The target is a secretion protein from Myxococcus: MRNHQVLFILLTLQTLIVANAFGQQPYQSAALSLHNQYRAKHGSPLLKSDASLIASAEKCANYYAAKKTIDHSCPYKNGAGENLTGGVGSWSPGDFTAMGVKMWYDEVRYYDFTKPGFSMNTGHFTAVVWKSSTKLGCGVVTKDGYTAMACLYSPPGNMMGQFPANVLRLR

The starting minibinder is: MLSLEELVRRFLRRFPPKQRVKIVRAEVVEYRKDGKVRKVMFLEMEPEGGNPLIILENLEEEEE

The two are predicted to dock like this:
């Protein structure tokens, strides 16, 4: 009886640990859902969550939170596209994610669809809706009052010469 | 609440940039969650030779 109870507990703990270790955090699922809501407005295919990108994004968020700056210098991106937001004050990961992704997308108001291309004040929006990106991973880390969010995209967006095909008009 | 200029200055004193930056946009925005209104400073900075950076500061001054 004792060995069966210990085995049952270990199996349930292993199942929960494995599921938690490979499952998305609620804020990561919300980031995917928000990206896909915005992408649908532009007729871009839905992104899928990617465990490797999530792991890299968590490492990047930790790196930026430790540095207290978001300068695109994370060494763990492996060629992925990157959107960043830094934060101060009290933030839950869910609130920070929702606000950050919204601020990225809201750059659409500055994008001129008759002159597609890169602009410094629209680059977060174009990364969010980039048609050929298929995978997403996001991480949020707070250290000593500084919060960093990194979202990574594969294939990377914002490639010169590819904006007309990848940044579609609002439907 | 501090003026928007004072909020930006406070942030830059606490987190001094390692490179020169230009302030592209700064504003206070509101969002509502769980019956509460939260004020957030949105700050967009352009570092020398780099892409614009977005900073969100939760100001925590008001309740609905």
């Amino acid at each position: 009886m004792r060995n069966h109870q210990v085995l049952f507990i270990l199996l349930t703990l292993q199942t929960l640990i494995v599921a938690n270790a490979f499952g998305q955090q609620p804020y990561q699922s919300a980031a995917l859902s928000l990206h896909n809501q915005y992408r649908a407005k532009h007729g871009s295919p839905l992104l899928k969550s990617d465990a490797s990108l999530i792991a890299s994004a968590e490492k990047c968020a930790n790196y930026y939170a430790a540095k207290k700056t978001i300068d695109h210098s994370c060494p763990y991106k492996n060629g992925a596209g990157e959107n960043l937001t830094g934060g101060v004050g009290s933030w839950s990961p869910g609130d920070f994610t929702a606000m950050g992704v919204k601020m990225w997308y809201d750059e659409v108001r500055y994008y001129d669809f008759t002159k597609p291309g890169f602009s410094m004040n629209t680059g977060h929006f174009t990364a969010v809706v980039w048609k050929s990106s298929t995978k997403l991973g996001c991480g949020v880390v707070t250290k000593d009052g500084y919060t960093a969010m990194a979202c990574l995209y594969s294939p990377p967006g914002n490639m010169m010469g590819q904006f007309p095909a990848n940044v579609l008009r609002l439907r | 609440m501090l003026s928007l200029e004072e909020l930006v200055r406070r942030f830059l004193r606490r987190f001094p940039p390692k490179q020169r930056v230009k302030i592209v946009r700064a504003e206070v925005v509101e969002y509502r969650k769980d019956g509460k209104v939260r004020k957030v400073m949105f700050l967009e900075m352009e570092p020398e030779g780099g892409n614009p950076l977005i900073i969100l500061e939760n100001l925590e001054e008001e309740e609905e």

All structures and outcomes here are computational predictions about the binding interface, not measurements.

## Mutant 1

What is the predicted effect of the binder substitution Y31W on binding?

Result: Positive. In the binder's first strand, Tyr31 lies against target Trp91 and Met99, while Trp31 lies against Ala98 and Met99. The larger ring probably covers this nonpolar part of the target helix better. This mutant becomes the baseline, the best design so far and the one on which further substitutions are made.

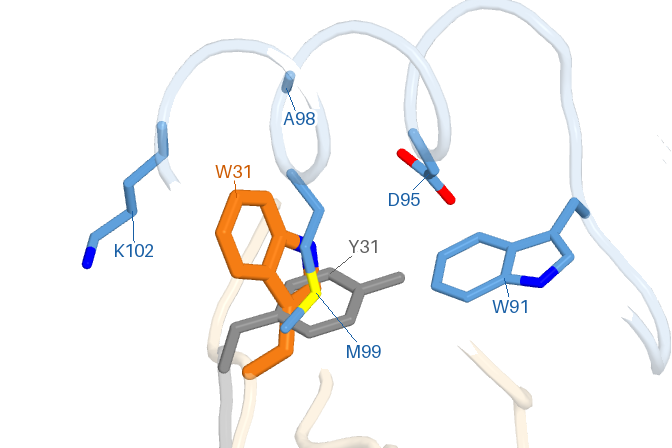
Y31W near target Trp91, Ala98 and Met99, with the old side chain gray, the new one orange and target residues blue. In every panel, a dashed line is a polar contact in that particular model; the discussion ignores those that don't recur across predictions.

## Mutant 2

Up, down or flat: how do W31Y, N58E and E62R together affect predicted binding?

Result: Down. Tyr31 touches target Ala98 and Met99 with a smaller ring than Trp31. In the binder's third strand, Glu58 keeps the hydrogen bonds of Asn58 but loses its packing against target Gly89 and Ser90. Binder position 62 has no lasting contact either way. Reduced packing at 31 or 58 could explain the decline.

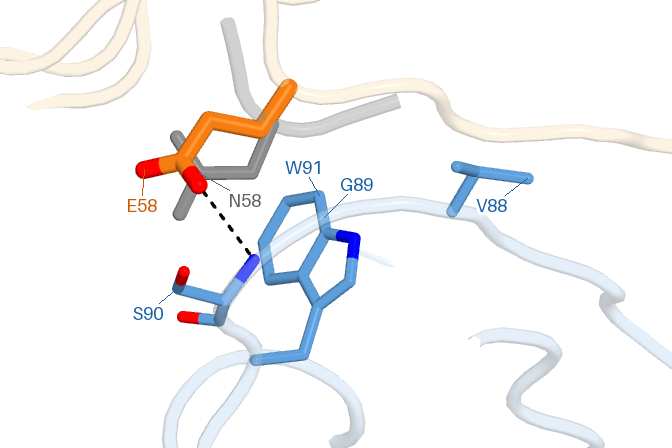
N58E beside target Val88, Gly89, Ser90 and Trp91.

## Mutant 3

Is the mutant with F15Y, P52R and N58Q predicted to outperform the baseline in binding?

Result: Yes, it outperforms the baseline. In a binder loop, Arg52 keeps proline's contact with target Met120 and adds a hydrogen bond to Asn121. Tyr15, like Phe15, rests on target Lys68, Val88 and Tyr146, and Gln58 preserves the hydrogen bonds to the target backbone at Val88 and Ser90. The added bond may help, but no substitution is isolated. All three join the baseline.

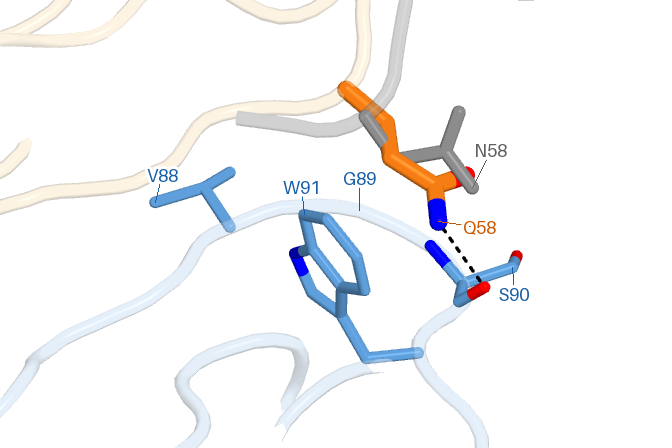
N58Q beside target Val88, Gly89, Ser90 and Trp91.

## Mutant 4

What effect is L53D expected to have on binding?

Result: Strongly negative. Leu53, in the binder's third strand, sits against target Ile70, and so does Asp53. The contact survives, but a charged carboxylate is a poor partner for a hydrocarbon side chain, and it probably costs energy to draw it away from water.

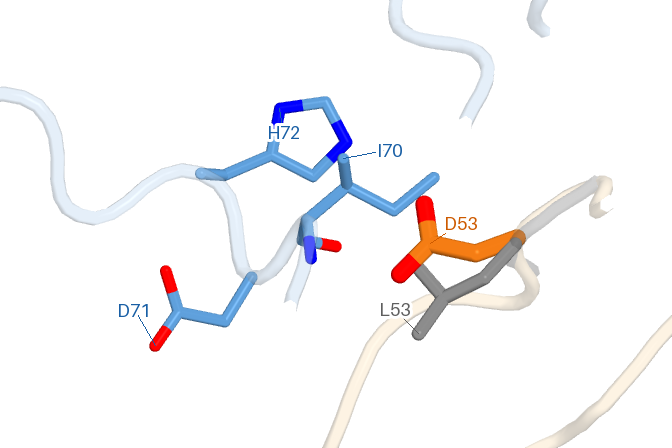
L53D near target Ile70, Asp71 and His72.

## Mutant 5

Does I54D send predicted binding up, down or leave it flat?

Result: Far down. Binder Ile54 pairs its backbone with target Gly86 and leans on His124. With aspartate, the binder cannot be placed reliably, so its new contacts are unknown. A charge likely suits this sheltered spot between the paired strands poorly.

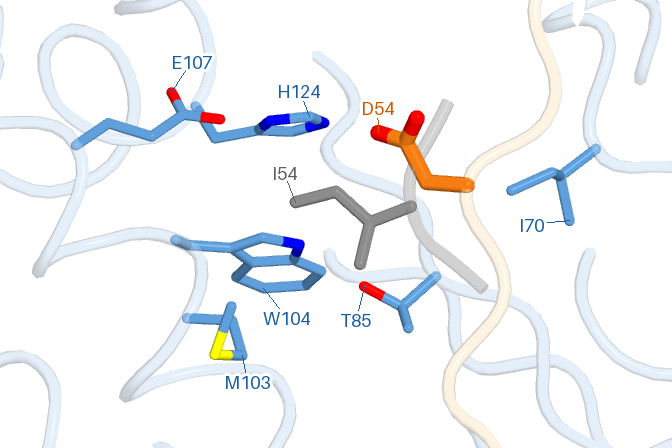
I54D among target Ile70, Thr85, Met103, Trp104, Glu107 and His124.

## Mutant 6

Is it correct to say that R52Y beats the baseline in predicted binding?

Result: No, it underperforms. Where Arg52 meets target Met120 and Asn121, Tyr52 contacts Ile70, Gly86 and Tyr146, hydrogen bonding to the last. The binder shifts: its Asn51 replaces Ile54 as the backbone partner of target Gly86, and its Leu53 leaves target Ile70. The new contacts apparently do not repay the disturbed strand pairing.

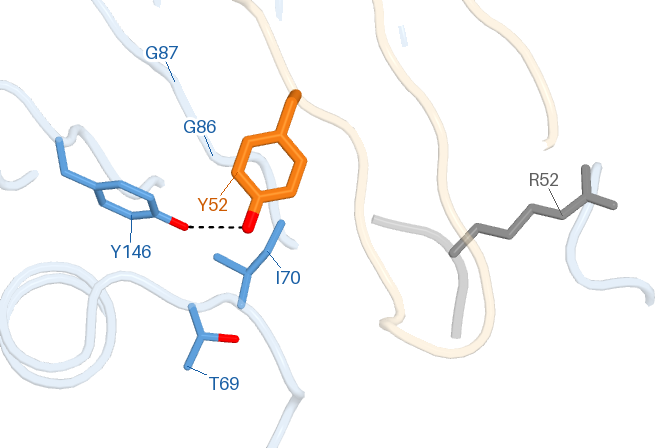
R52Y near target Ile70, Gly86 and Tyr146, with the old binder laid onto the new pose.

## Mutant 7

What is the combined effect of E46I, R52L and L56V on modelled binding?

Result: Strongly negative. Ile46, in the binder's second strand, makes fuller contact with target Met120 than Glu46 does. Leu52 touches target Met120 and His124 but gives up the hydrogen bond to Asn121. Val56 keeps leucine's contacts with target Trp91, Phe96 and Met99 but no longer reaches Thr85. The missing bond and a less filled pocket are plausible causes that cannot be separated here.

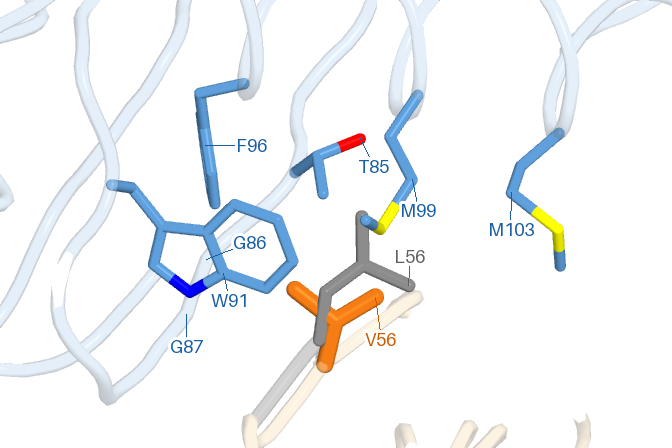
L56V among target Thr85, Trp91, Phe96 and Met99.

## Mutant 8

Answer with up, down or flat: how does I54L affect predicted binding?

Result: Down. Leu54 retains the backbone bond to target Gly86 but settles against Thr85 instead of His124. Leucine and isoleucine are equally large and both nonpolar, so shape seems to matter. Isoleucine branches nearer the backbone, which also tends to suit strands.

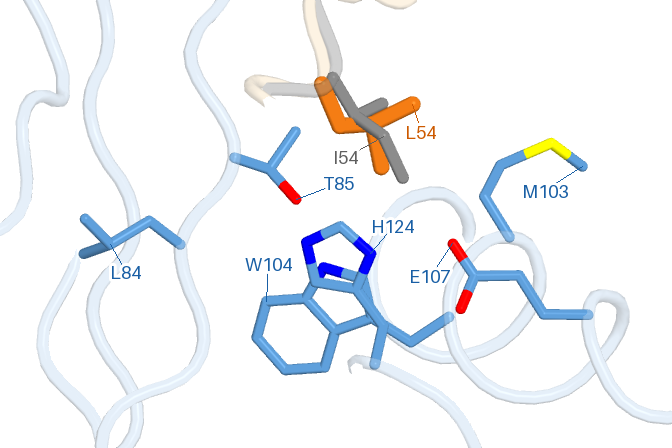
I54L near target Thr85, Met103, Trp104 and His124.

## Mutant 9

Is L56W expected to bind the target better than the baseline does?

Result: No, it falls far short. Binder Leu56 nestles among target Thr85, Trp91, Phe96 and Met99 while its backbone pairs with Gly86 and Val88. The mutant yields no dependable model of the complex. Tryptophan's bulk may be hard to accommodate without disturbing the rest of the interface.

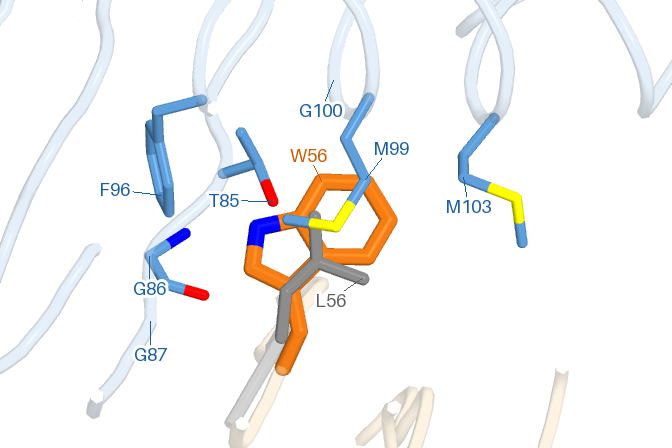
L56W among target Thr85, Phe96, Met99 and Met103.

## Mutant 10

What effect do F11I, N51Y and R52L have on computed binding?

Result: Strongly negative. In the binder's helix, Ile11 loses the contact Phe11 makes with target Val88. Asn51 only skims the target, whereas Tyr51 lodges among target Met103, Trp104, Glu107 and His124. Leu52 moves from target Met120 to the Gly86 strand and Tyr146, and binder Ile54 loses its usual partners. As with R52Y, shifted strand pairing may be the cost, though no one substitution can be blamed.

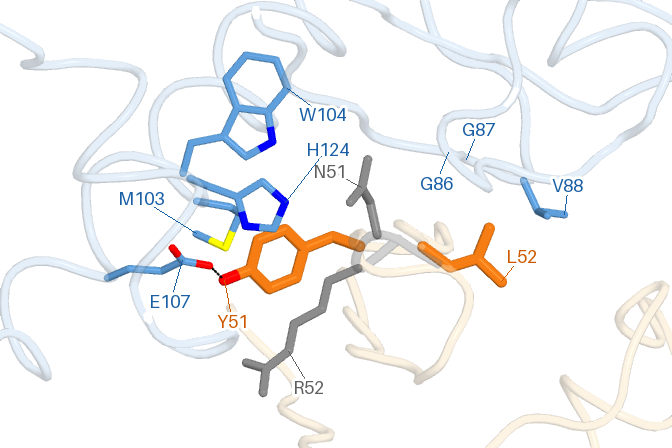
N51Y and R52L near target Gly86, Val88, Trp104 and Glu107, with the old binder laid onto the new pose.

## Mutant 11

Up, down or flat: where does predicted binding go with Y15N?

Result: Far down. From a binder loop, Tyr15 spans target Lys68, Val88 and Tyr146, while Asn15 merely grazes Val88. Salt bridges appear elsewhere, to target Glu107 and Arg109, without rescuing the design. This patch seems to need a broad ring, which both phenylalanine and tyrosine supply.

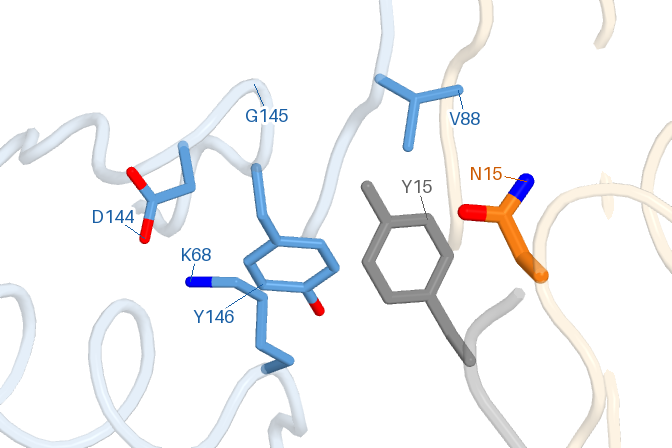
Y15N near target Lys68, Val88 and Tyr146.

## Mutant 12

Does R13E outperform the baseline in predicted binding?

Result: No, performance is on par. Neither arginine nor glutamate at this position in the binder's helix makes a lasting target contact, which probably explains why reversing the charge matters so little. The baseline keeps Arg13.

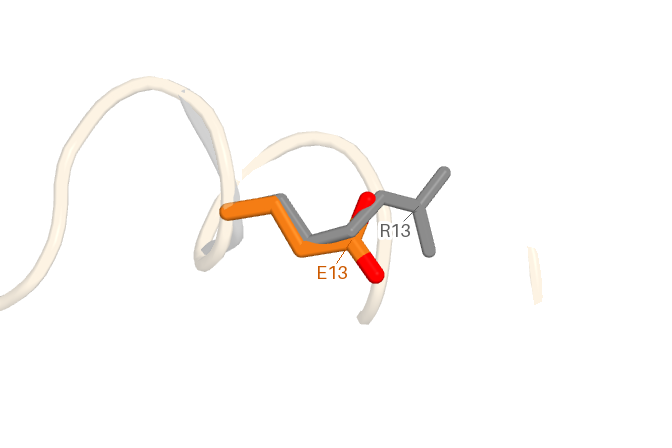
R13E, with no target residue close enough to be drawn.

## Mutant 13

What is the expected effect of V40D, R52K and L56W on binding?

Result: Negative. Val40, in the binder's second strand, touches target Trp91 and Met99; Asp40 hydrogen bonds to Trp91 but loses Met99. Lys52 trades target Met120 for a salt bridge with Glu107. Trp56 does enter leucine's pocket here, reaching target Met103, but binder Phe11 leaves target Val88, and binder Tyr15 leaves target Lys68 and Tyr146. Those losses may outweigh the local gains.

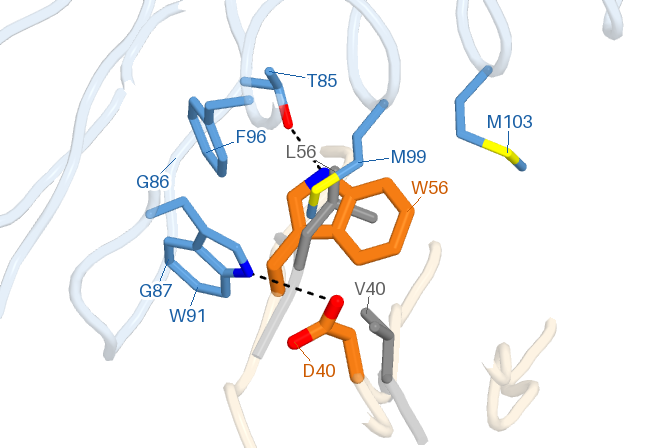
L56W and V40D near target Thr85, Trp91, Phe96, Met99 and Met103.

## Mutant 14

With R14K, Y15N and R25F, is modelled binding up, down or flat?

Result: Far down. In the baseline, Arg14 brushes target Val88, and Arg25 hydrogen bonds to target Tyr110 despite the like charge of nearby Arg109. The mutant's placement is too uncertain for its contacts to explain anything. Y15N is very damaging alone and may suffice, so the other two substitutions cannot be judged.

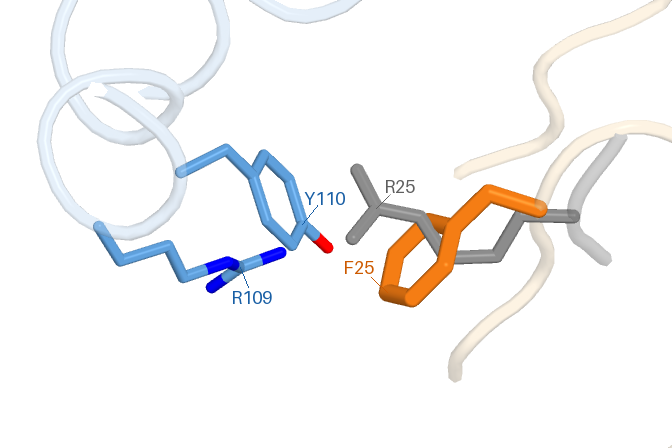
R25F beside target Arg109 and Tyr110.

## Mutant 15

Is it correct to say that K18S surpasses the baseline in predicted binding?

Result: Yes, it does better. Lys18, in a binder loop, has no stable partner on the target, whereas Ser18 hydrogen bonds to target Asp71. A short hydroxyl side chain may be easier to hold in position than a long, flexible lysine. Contacts also adjust elsewhere, with binder Arg52 now resting against target Asn121 instead of hydrogen bonding to it. K18S joins the baseline.

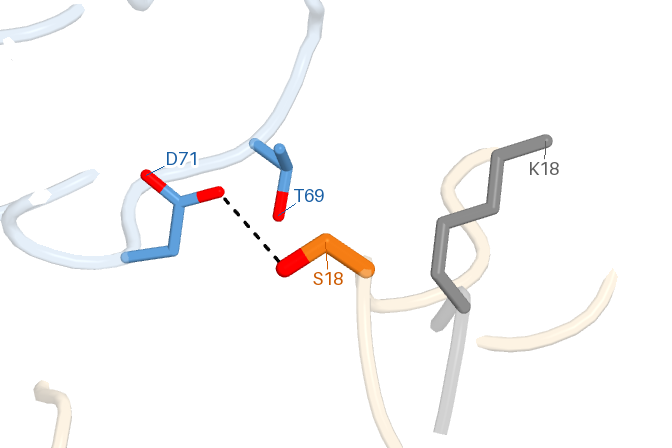
K18S near target Thr69 and Asp71.

## Mutant 16

What is the predicted effect of P47R on binding?

Result: Negative. Pro47, in the binder's second strand, makes no persistent target contact. Arg47 reaches target Asp71 and hydrogen bonds to its backbone, but the bond from binder Ser18 to that residue disappears. The two may compete for one partner, or removing proline may loosen the binder's local shape.

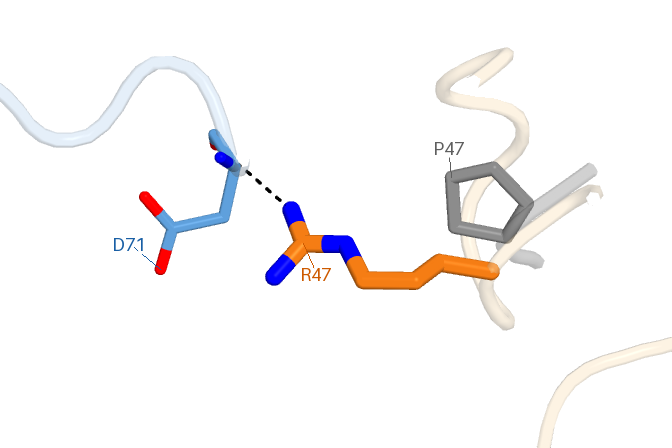
P47R beside target Asp71.

## Mutant 17

Answer with up, down or flat: how do K33R, F42M and L53D affect predicted binding?

Result: Far down. Arg33 preserves the salt bridge to target Asp95, and Met42 the contact with target Met103. Asp53 stays by target Ile70 and gains hydrogen bonds to His72 and His124, but binder Tyr15 comes away from its whole patch. L53D is the likeliest cause, given its large cost alone.

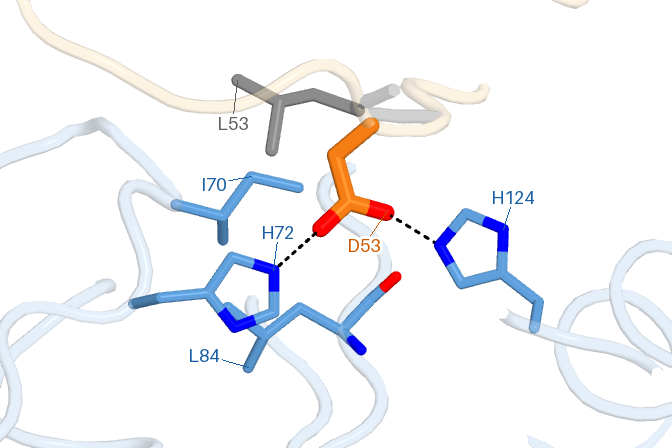
L53D among target Ile70, His72, Leu84 and His124.

## What the predictions favor

The best design carries F15Y, K18S, Y31W, P52R and N58Q, and is predicted to bind far better than the starting one, with a confidently modelled interface.

Its sequence is: MLSLEELVRRFLRRYPPSQRVKIVRAEVVEWRKDGKVRKVMFLEMEPEGGNRLIILEQLEEEEE

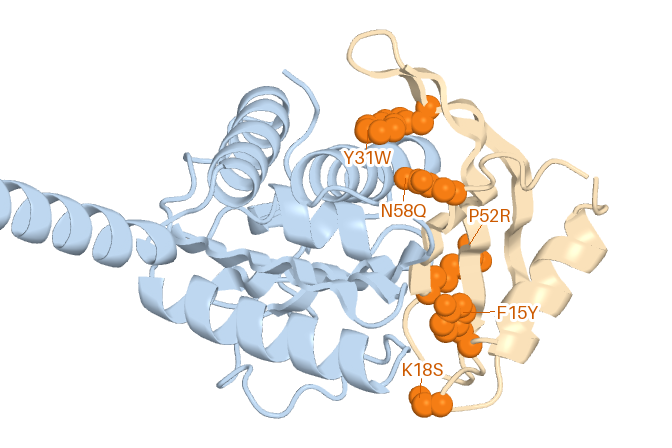
The final complex, with the target pale blue, the binder pale orange and side chains that differ from the start as orange spheres.

The predictions favor a binder strand that pairs with target Gly86 and Val88 through the backbones of positions 54, 56 and 58. Its side chains do best when nonpolar and closely fitted: Leu53 on target Ile70, Ile54 on target His124, and Leu56 among target Thr85, Trp91, Phe96 and Met99.

Around that strand, they favor an aromatic ring at binder position 15 over target Lys68, Val88 and Tyr146, tryptophan at 31 against target Met99, and serine at 18 within reach of target Asp71. Arginine at 52, beside target Met120 and Asn121, fares best among the residues tried, although it and Gln58 enter only as part of a group.

They disfavor aspartate at binder positions 53 and 54, even the modest change to leucine at 54, a small polar residue at 15, and tryptophan at 56. New hydrogen bonds or salt bridges are not expected to pay when they come with shifted strand pairing or lost aromatic packing.